Student: The target is a glyoxalase from Vibrio, possibly just one domain of it: MLKAINHIQITIPSGAQEDAKAFYCNVLGLSEIKKPTTLEGNGSIWLGLGDVAIHFAIENENYRAFTSAHIAYEVDDLDMYKKTLEDNGFIIKKSIQIPNVKRFEFRDPFGNQIELMERIE

The starting minibinder is: NRREDAEYDLRVMAMVGAHEARREGLSVDELVEESFRDPRHLAKAREVAEVLGMSLEEFRRELARLVEAKQ

The two are predicted to dock like this:
């Protein structure tokens, strides 16, 4: 049987590695994790959230803003994240309401869609 | 609503564009010209412009203005 999601991959353009770390680590709170030596020099970065890795592969083709594919992160204080993102110049889009959840979406600096959500109760 | 979504899309295009211009060392005009050579960007720009009641030329100028304001 399927056991877990081991990792998720998204993309960033070449040269965006430090900007991606600045956003995903310092604003969203992901952690850098070690990349295998066989992948050194390919430009990708690996971040982690708990037991799940998020791989940032280099892709210069700019499809990111044209798809609705996204990661949804569960957070413990959605209002705090909304304020932080707005203060940093990100544009918030309201999501359709669903029961027992607060949520919104936005785009990272490279166009990747992100959803943040908080369970109520 | 379609208009709120189009306004969101325009602001996202500007924010992403400003990051690209800085990363690539492009002027705002160079960024906008380059983005309009990509058929997907052009198709999206036409769609958003139509919803906002702009000609493509008006949309191009507004996008450039917003990118400049993000820098």
């Amino acid at each position: 049987m399927l056991k877990a999601i081991n990792h998720i991959q998204i993309t960033i353009p070449s040269g965006a590695q430090e900007d991606a770390k600045a956003f995903y680590c310092n604003v969203l709170g992901l952690s850098e994790i070690k990349k295998p030596t066989t992948l050194e020099g390919n430009g990708s970065i690996w971040l982690g959230l708990g037991d799940v890795a998020i791989h940032f592969a280099i892709e210069n083709e700019n499809y990111r803003a044209f798809t609705s594919a996204h990661i949804a992160y569960e957070v413990d204080d959605l209002d705090m994240y909304k304020k932080t993102l707005e203060d940093n110049g990100f544009i918030i889009k309201k999501s359709i309401q669903i029961p027992n959840v607060k949520r919104f979406e936005f785009r990272d600096p490279f166009g990747n869609q992100i959803e943040l959500m908080e369970r109520i109760e | 609503n379609r208009r709120e979504d189009a306004e969101y899309d325009l602001r996202v295009m500007a924010m992403v564009g400003a990051h690209e211009a800085r990363r690539e060392g492009l002027s705002v005009d160079e960024l906008v010209e380059e983005s309009f050579r990509d058929p997907r960007h052009l198709a999206k720009a036409r769609e958003v412009a139509e919803v906002l009641g702009m000609s493509l030329e008006e949309f191009r100028r507004e996008l450039a203005r917003l990118v400049e304001a993000k820098q």

Where do they meet?

Tutor: The binder's first helix lies across target residues 90 to 93 and 107 to 110, reaching toward Gly15 and Ala16. Its third helix faces the target loop running from Glu61 to Phe66. Every structure and outcome here comes from a model's predictions, with nothing measured. Each trial alters the parent sequence, the best design so far.

Student: Trial 1 is p.Tyr8Arg + p.Val12Ile. Tyr8 rests on target Ile91, Ile92 and Lys93, and Val12 on target Arg107. What happens?

Tutor: It ranks far lower, and no reliable binding arrangement emerges. Replacing a ring with a positive charge near target Lys93 and Arg107 may be costly, though the bulkier isoleucine could also contribute.

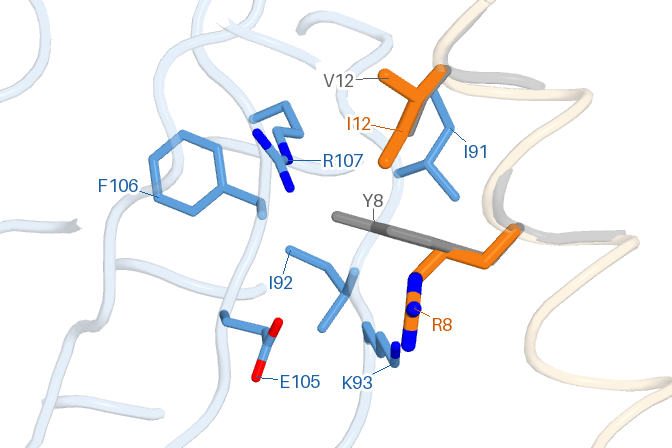
p.Tyr8Arg + p.Val12Ile laid onto the parent's pose near target Ile91, Lys93 and Arg107, with old side chains gray, new ones orange and target residues blue. Dashes in these pictures mark polar contacts in a single prediction; the discussion ignores those that don't recur across predictions.

Student: Trial 2 is p.Val16Tyr + p.Arg40Ile. Val16 touches target Phe110, while Arg40 forms a salt bridge with target Glu61 and leans on Phe66.

Tutor: This is a far poorer predicted binder, again without a trustworthy pose. Tyrosine may be too large for valine's space, and isoleucine cannot pair with glutamate.

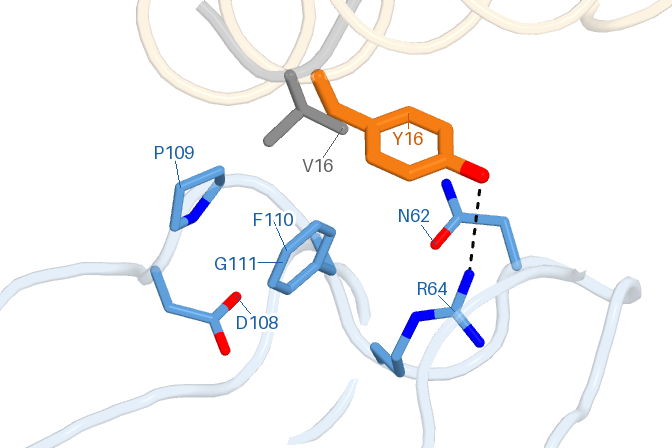
p.Val16Tyr near target Pro109, Phe110 and Gly111.

Student: What about trial 3, p.Arg11Trp + p.Arg40Lys? Arg11 lies against target Ile91, and Arg40 has its Glu61 and Phe66 contacts.

Tutor: It ranks about level, so the parent stays. Lysine preserves both contacts, and tryptophan spreads over target Gly89, Phe90 and Ile91. Binder Tyr8 gains a hydrogen bond, but Lys70 loses one and Met15 leaves target Ile91, so gains and losses may cancel.

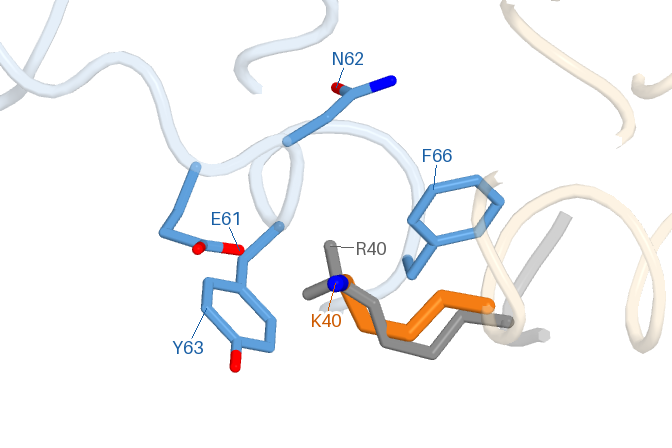
p.Arg40Lys beside target Glu61 and Phe66.

Student: Trial 4 is p.Asp38Asn + p.Arg40His. Asp38, in a binder loop, has no stable partner, and Arg40 bridges to target Glu61.

Tutor: The pair is predicted to stabilize the complex, and this becomes the parent sequence. Asn38 hydrogen-bonds to the backbone of target Asn62, while His40 trades the salt bridge for packing against target Tyr63 and Phe66. An amide can donate a hydrogen bond where aspartate cannot, and a flat ring plausibly suits aromatic neighbours. Either change could account for the gain.

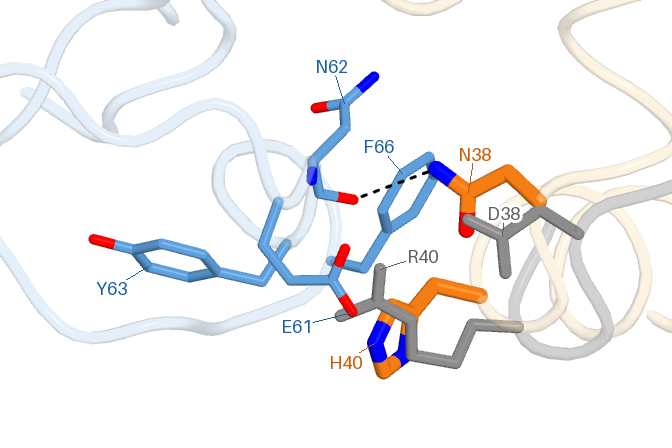
p.Asp38Asn + p.Arg40His with target Glu61, Asn62, Tyr63 and Phe66.

Student: Trial 5 is p.His19Phe + p.His40Phe. His19 sits on target Pro109, and His40 on target Tyr63 and Phe66.

Tutor: It ranks lower. Both new rings keep those contacts, and Phe19 also reaches target Phe90. However, binder Asn38 loses its hydrogen bond, Tyr8 leaves target Ile92 and Arg23 leaves target Gly15. The larger, nonpolar rings may shift the binder.

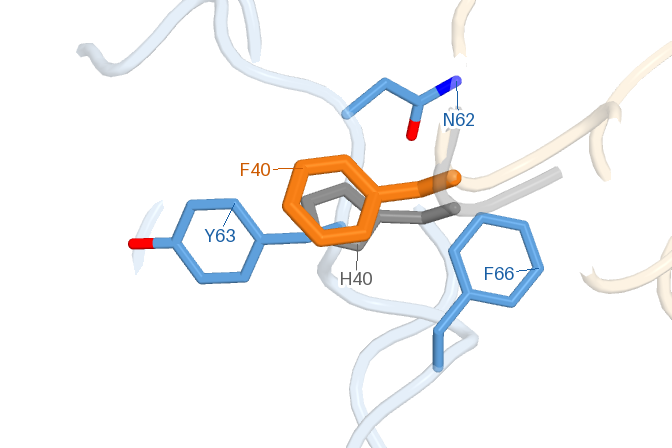
p.His40Phe beside target Asn62, Tyr63 and Phe66.

Student: And trial 6, p.Tyr8Phe + p.His19Ser? Tyr8 covers target residues 91 to 93, and His19 meets target Pro109.

Tutor: Predicted binding is far poorer. Phe8 swaps target Ile92 for Arg107, Ser19 only grazes target Pro109, and the Asn38 bond disappears. Serine is probably too short here, although tyrosine's missing hydroxyl may matter too.

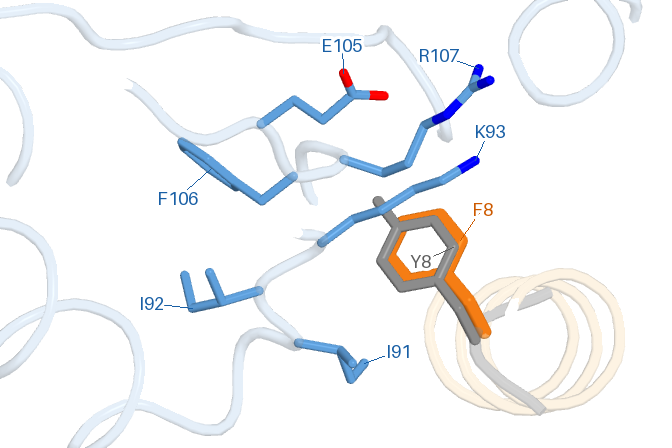
p.Tyr8Phe near target Ile91, Ile92, Lys93 and Arg107.

Student: Trial 7 is p.Met15Tyr + p.Asn38Asp. Met15 nestles against target Phe90, Ile91 and Arg107, and Asn38 bonds to target Asn62.

Tutor: These changes are predicted to destabilize the complex. Tyr15 keeps target Phe90 and reaches Pro109, but gives up Ile91 and Arg107. Asp38 hardly reaches target Asn62, and binder His40 loses target Tyr63. That fits a useful role for the amide, without isolating it.

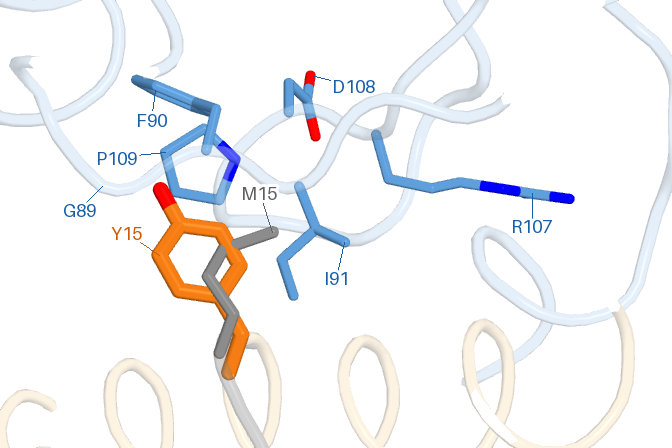
p.Met15Tyr among target Phe90, Ile91, Arg107 and Pro109.

Student: Trial 8 is p.Met15Lys + p.Val16Tyr, altering the contacts with target Phe90, Ile91 and Arg107 and with Phe110, respectively.

Tutor: It ranks far lower and yields no dependable pose. Lysine would bring charge to a largely hydrophobic patch beside an arginine. Both designs with Tyr16 lose their pose, suggesting crowding, though each carries another change.

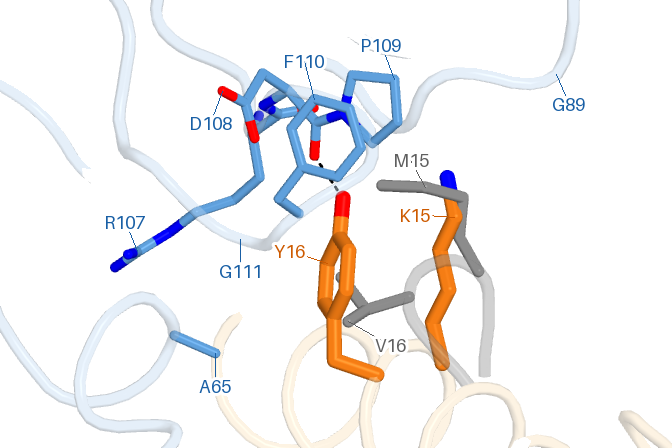
p.Met15Lys + p.Val16Tyr near target Arg107, Pro109 and Phe110.

Student: How does trial 9, p.His19Ile + p.Arg23Val, fare? His19 touches target Pro109, and Arg23 touches target Gly15 and Ala16.

Tutor: It is a poorer predicted binder. Val23 keeps both contacts, while Ile19 moves to target Phe110. Binder Tyr8 and Met15 gain target Arg107 and Pro109 but lose Ile92 and Ile91, respectively, and the Asn38 bond goes. The branched side chains may seat the helix differently.

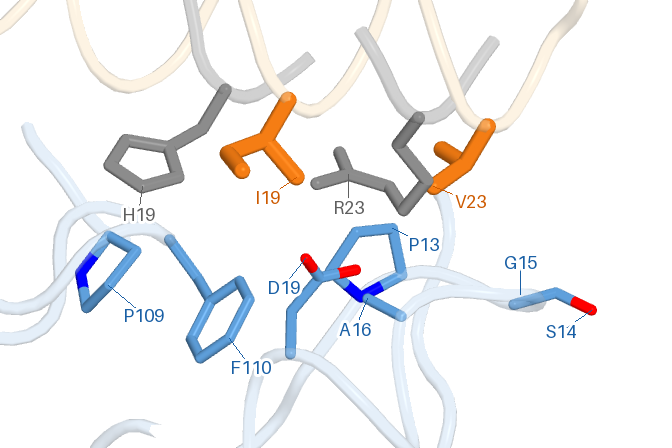
p.His19Ile + p.Arg23Val near target Gly15, Ala16, Pro109 and Phe110.

Student: Trial 10 is p.Asp5Pro + p.Arg23Gln. Asp5 forms a salt bridge with target Lys93, and Arg23 lies on target Gly15 and Ala16.

Tutor: The complex is predicted to be greatly destabilized. Pro5 has no lasting contact, while Gln23 bonds to the backbone of target Gly15. Binder His19 shifts from target Pro109 to Phe110 and Asp19, and the Asn38 bond is lost. Proline removes the charge pair and may distort the helix, making it the likelier cause.

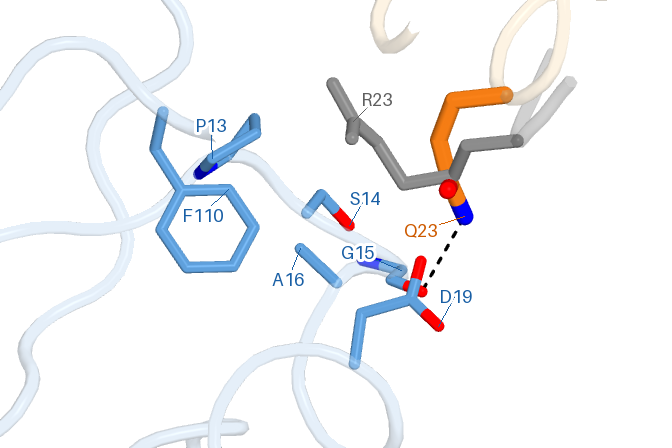
p.Arg23Gln beside target Gly15, Ala16 and Asp19.

Student: Trial 11 is p.Val12Gln + p.Met15Arg. Both original residues touch target Arg107, and Met15 also meets target Phe90 and Ile91.

Tutor: It ranks far lower, with no credible placement on the target. Both changes make a nonpolar face polar, and arginine, like lysine at position 15, may be repelled by target Arg107.

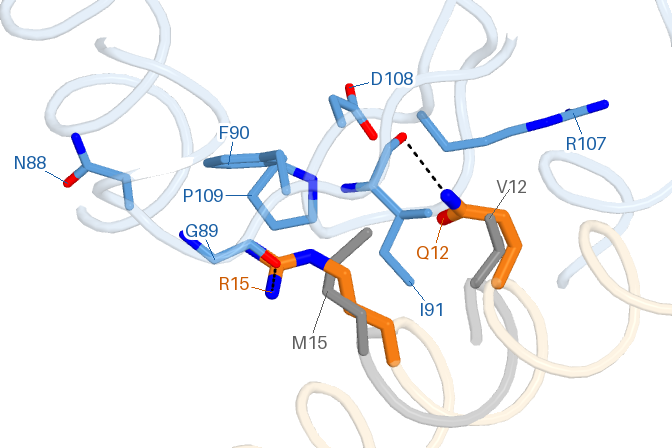
p.Val12Gln + p.Met15Arg near target Phe90, Ile91 and Arg107.

Student: Trial 12 is p.Glu24His + p.Lys70Asn. Glu24 just brushes target Ser14, and Lys70 skims target Gly89 and Ile91.

Tutor: This is a much poorer predicted binder. Neither new residue holds a contact, while binder His19 gains target Phe110 and a hydrogen bond to target Asp19. The contacts don't explain so large a drop.

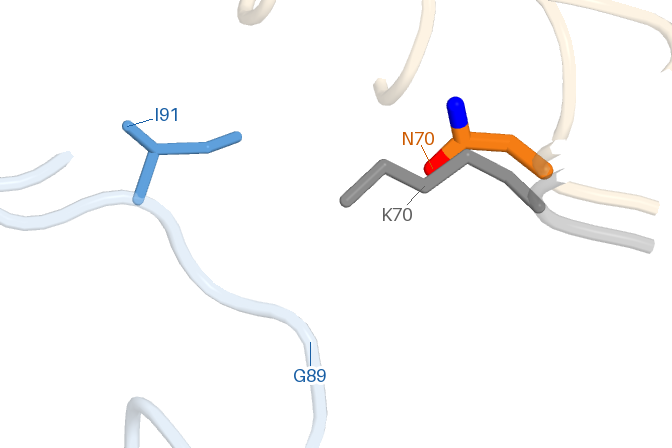
p.Lys70Asn near target Gly89 and Ile91.

Student: Trial 13 is p.His19Asn + p.His41Phe. His19 rests on target Pro109, and His41 on target Phe66.

Tutor: It is a better predicted binder and becomes the parent sequence. Asn19 hydrogen-bonds to the backbone of target Pro109, which none of the other residues tried there does. Phe41 stays on target Phe66, now joined by binder Met13, and His40 gains a bond to target Glu61, although Arg23 leaves target Gly15. A well-placed amide and a fuller hydrophobic cluster could both help, but their effects aren't separated.

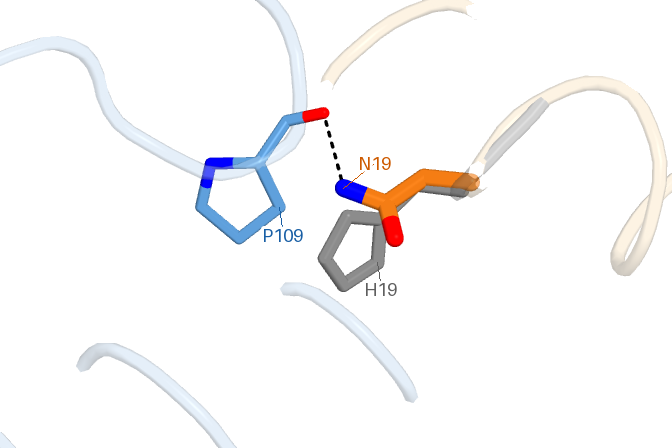
p.His19Asn beside target Pro109.

Student: Trial 14 is p.Glu30Gln + p.Ser35Asp. Both lie in the binder's second helix, without persistent target contacts.

Tutor: It ranks lower. Gln30 remains unengaged and Asp35 grazes target Asn62. Binder Asn38 and His40 lose their hydrogen bonds, and Met13 leaves target Phe66. An added negative charge near target Glu61 may unsettle that region.

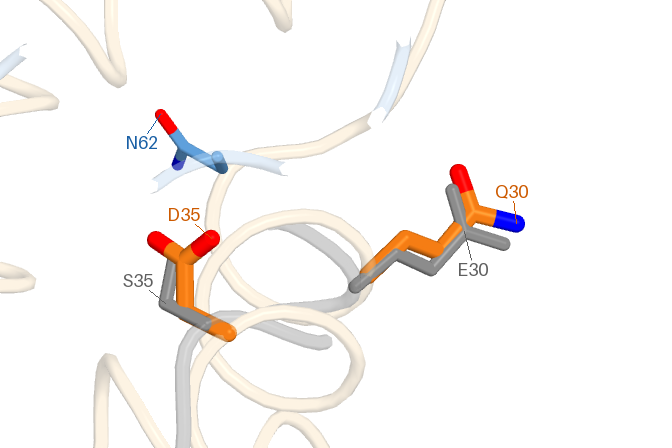
p.Glu30Gln + p.Ser35Asp, with target Asn62.

Student: And trial 15, p.Glu24Ala + p.Glu34Lys? Neither glutamate has a regular partner on the target.

Tutor: Predicted binding is essentially unchanged, and the parent stays. The replacements don't engage the target either, which probably explains the tolerance.

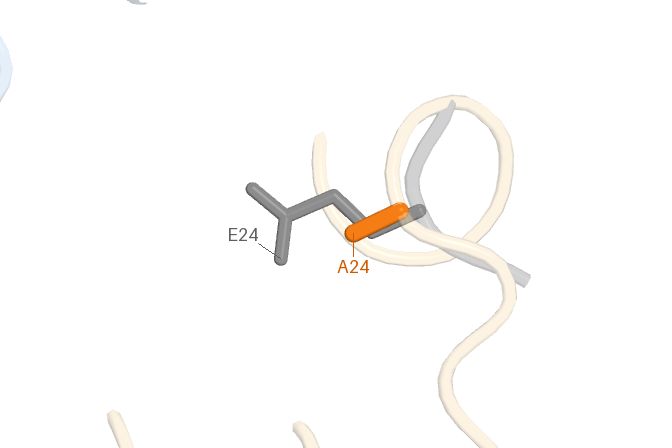
p.Glu24Ala, with no target residue close enough to draw.

Student: Trial 16 is p.Met15Tyr + p.His40Glu. Met15 touches target Phe90, Ile91 and Arg107, while His40 bonds to target Glu61 and packs against Tyr63 and Phe66.

Tutor: The pair is predicted to destabilize the complex. Tyr15 again trades target Ile91 and Arg107 for Pro109. Glu40 hydrogen-bonds to target Tyr63 but loses Phe66 and Glu61, whose charge may repel it. Binder Lys70 gains a backbone bond, while Asn38 loses its own.

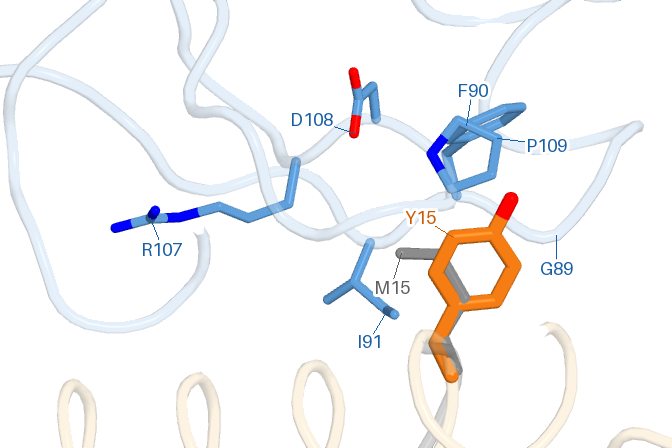
p.Met15Tyr beside target Phe90, Ile91, Arg107 and Pro109.

Student: Which design is best overall?

Tutor: The one from trial 13, which ranks higher than the start and has a confidently predicted interface. It carries p.His19Asn + p.Asp38Asn + p.Arg40His + p.His41Phe: NRREDAEYDLRVMAMVGANEARREGLSVDELVEESFRNPHFLAKAREVAEVLGMSLEEFRRELARLVEAKQ

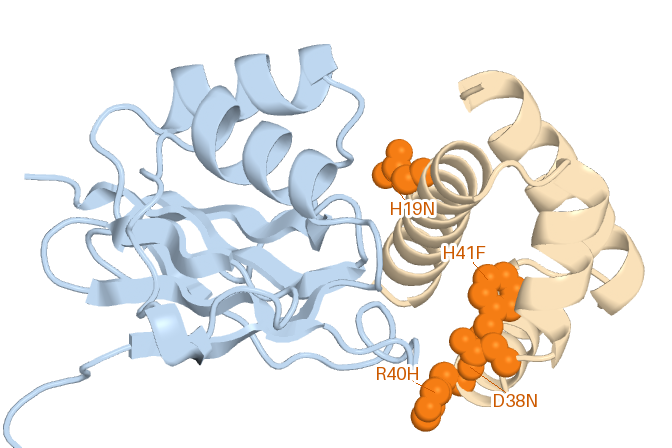
The final complex, with the target pale blue, the binder pale orange and side chains that differ from the start as orange spheres.

Student: So what does this target want from a binder?

Tutor: Since the changes come in pairs, preferences at single positions are inferences. On the binder's first helix, the predictions favor Asp5 opposite target Lys93, Tyr8 across target residues 91 to 93, compact valines at 12 and 16 against target Arg107 and Phe110, and flexible, nonpolar Met15 on target Phe90 and Ile91. They favor amides at binder positions 19 and 38, bonding to the backbone of target Pro109 and Asn62. Around target Phe66, they favor binder Met13, Phe41 and Lys44, along with His40, whose polar ring both packs and bonds to target Glu61.

They disfavor positive charge at binder positions 8 and 15, tyrosine at 15 or 16, proline at 5, serine or purely hydrophobic residues at 19, and acidic residues at 35, 38 or 40, near the target's Glu61 loop.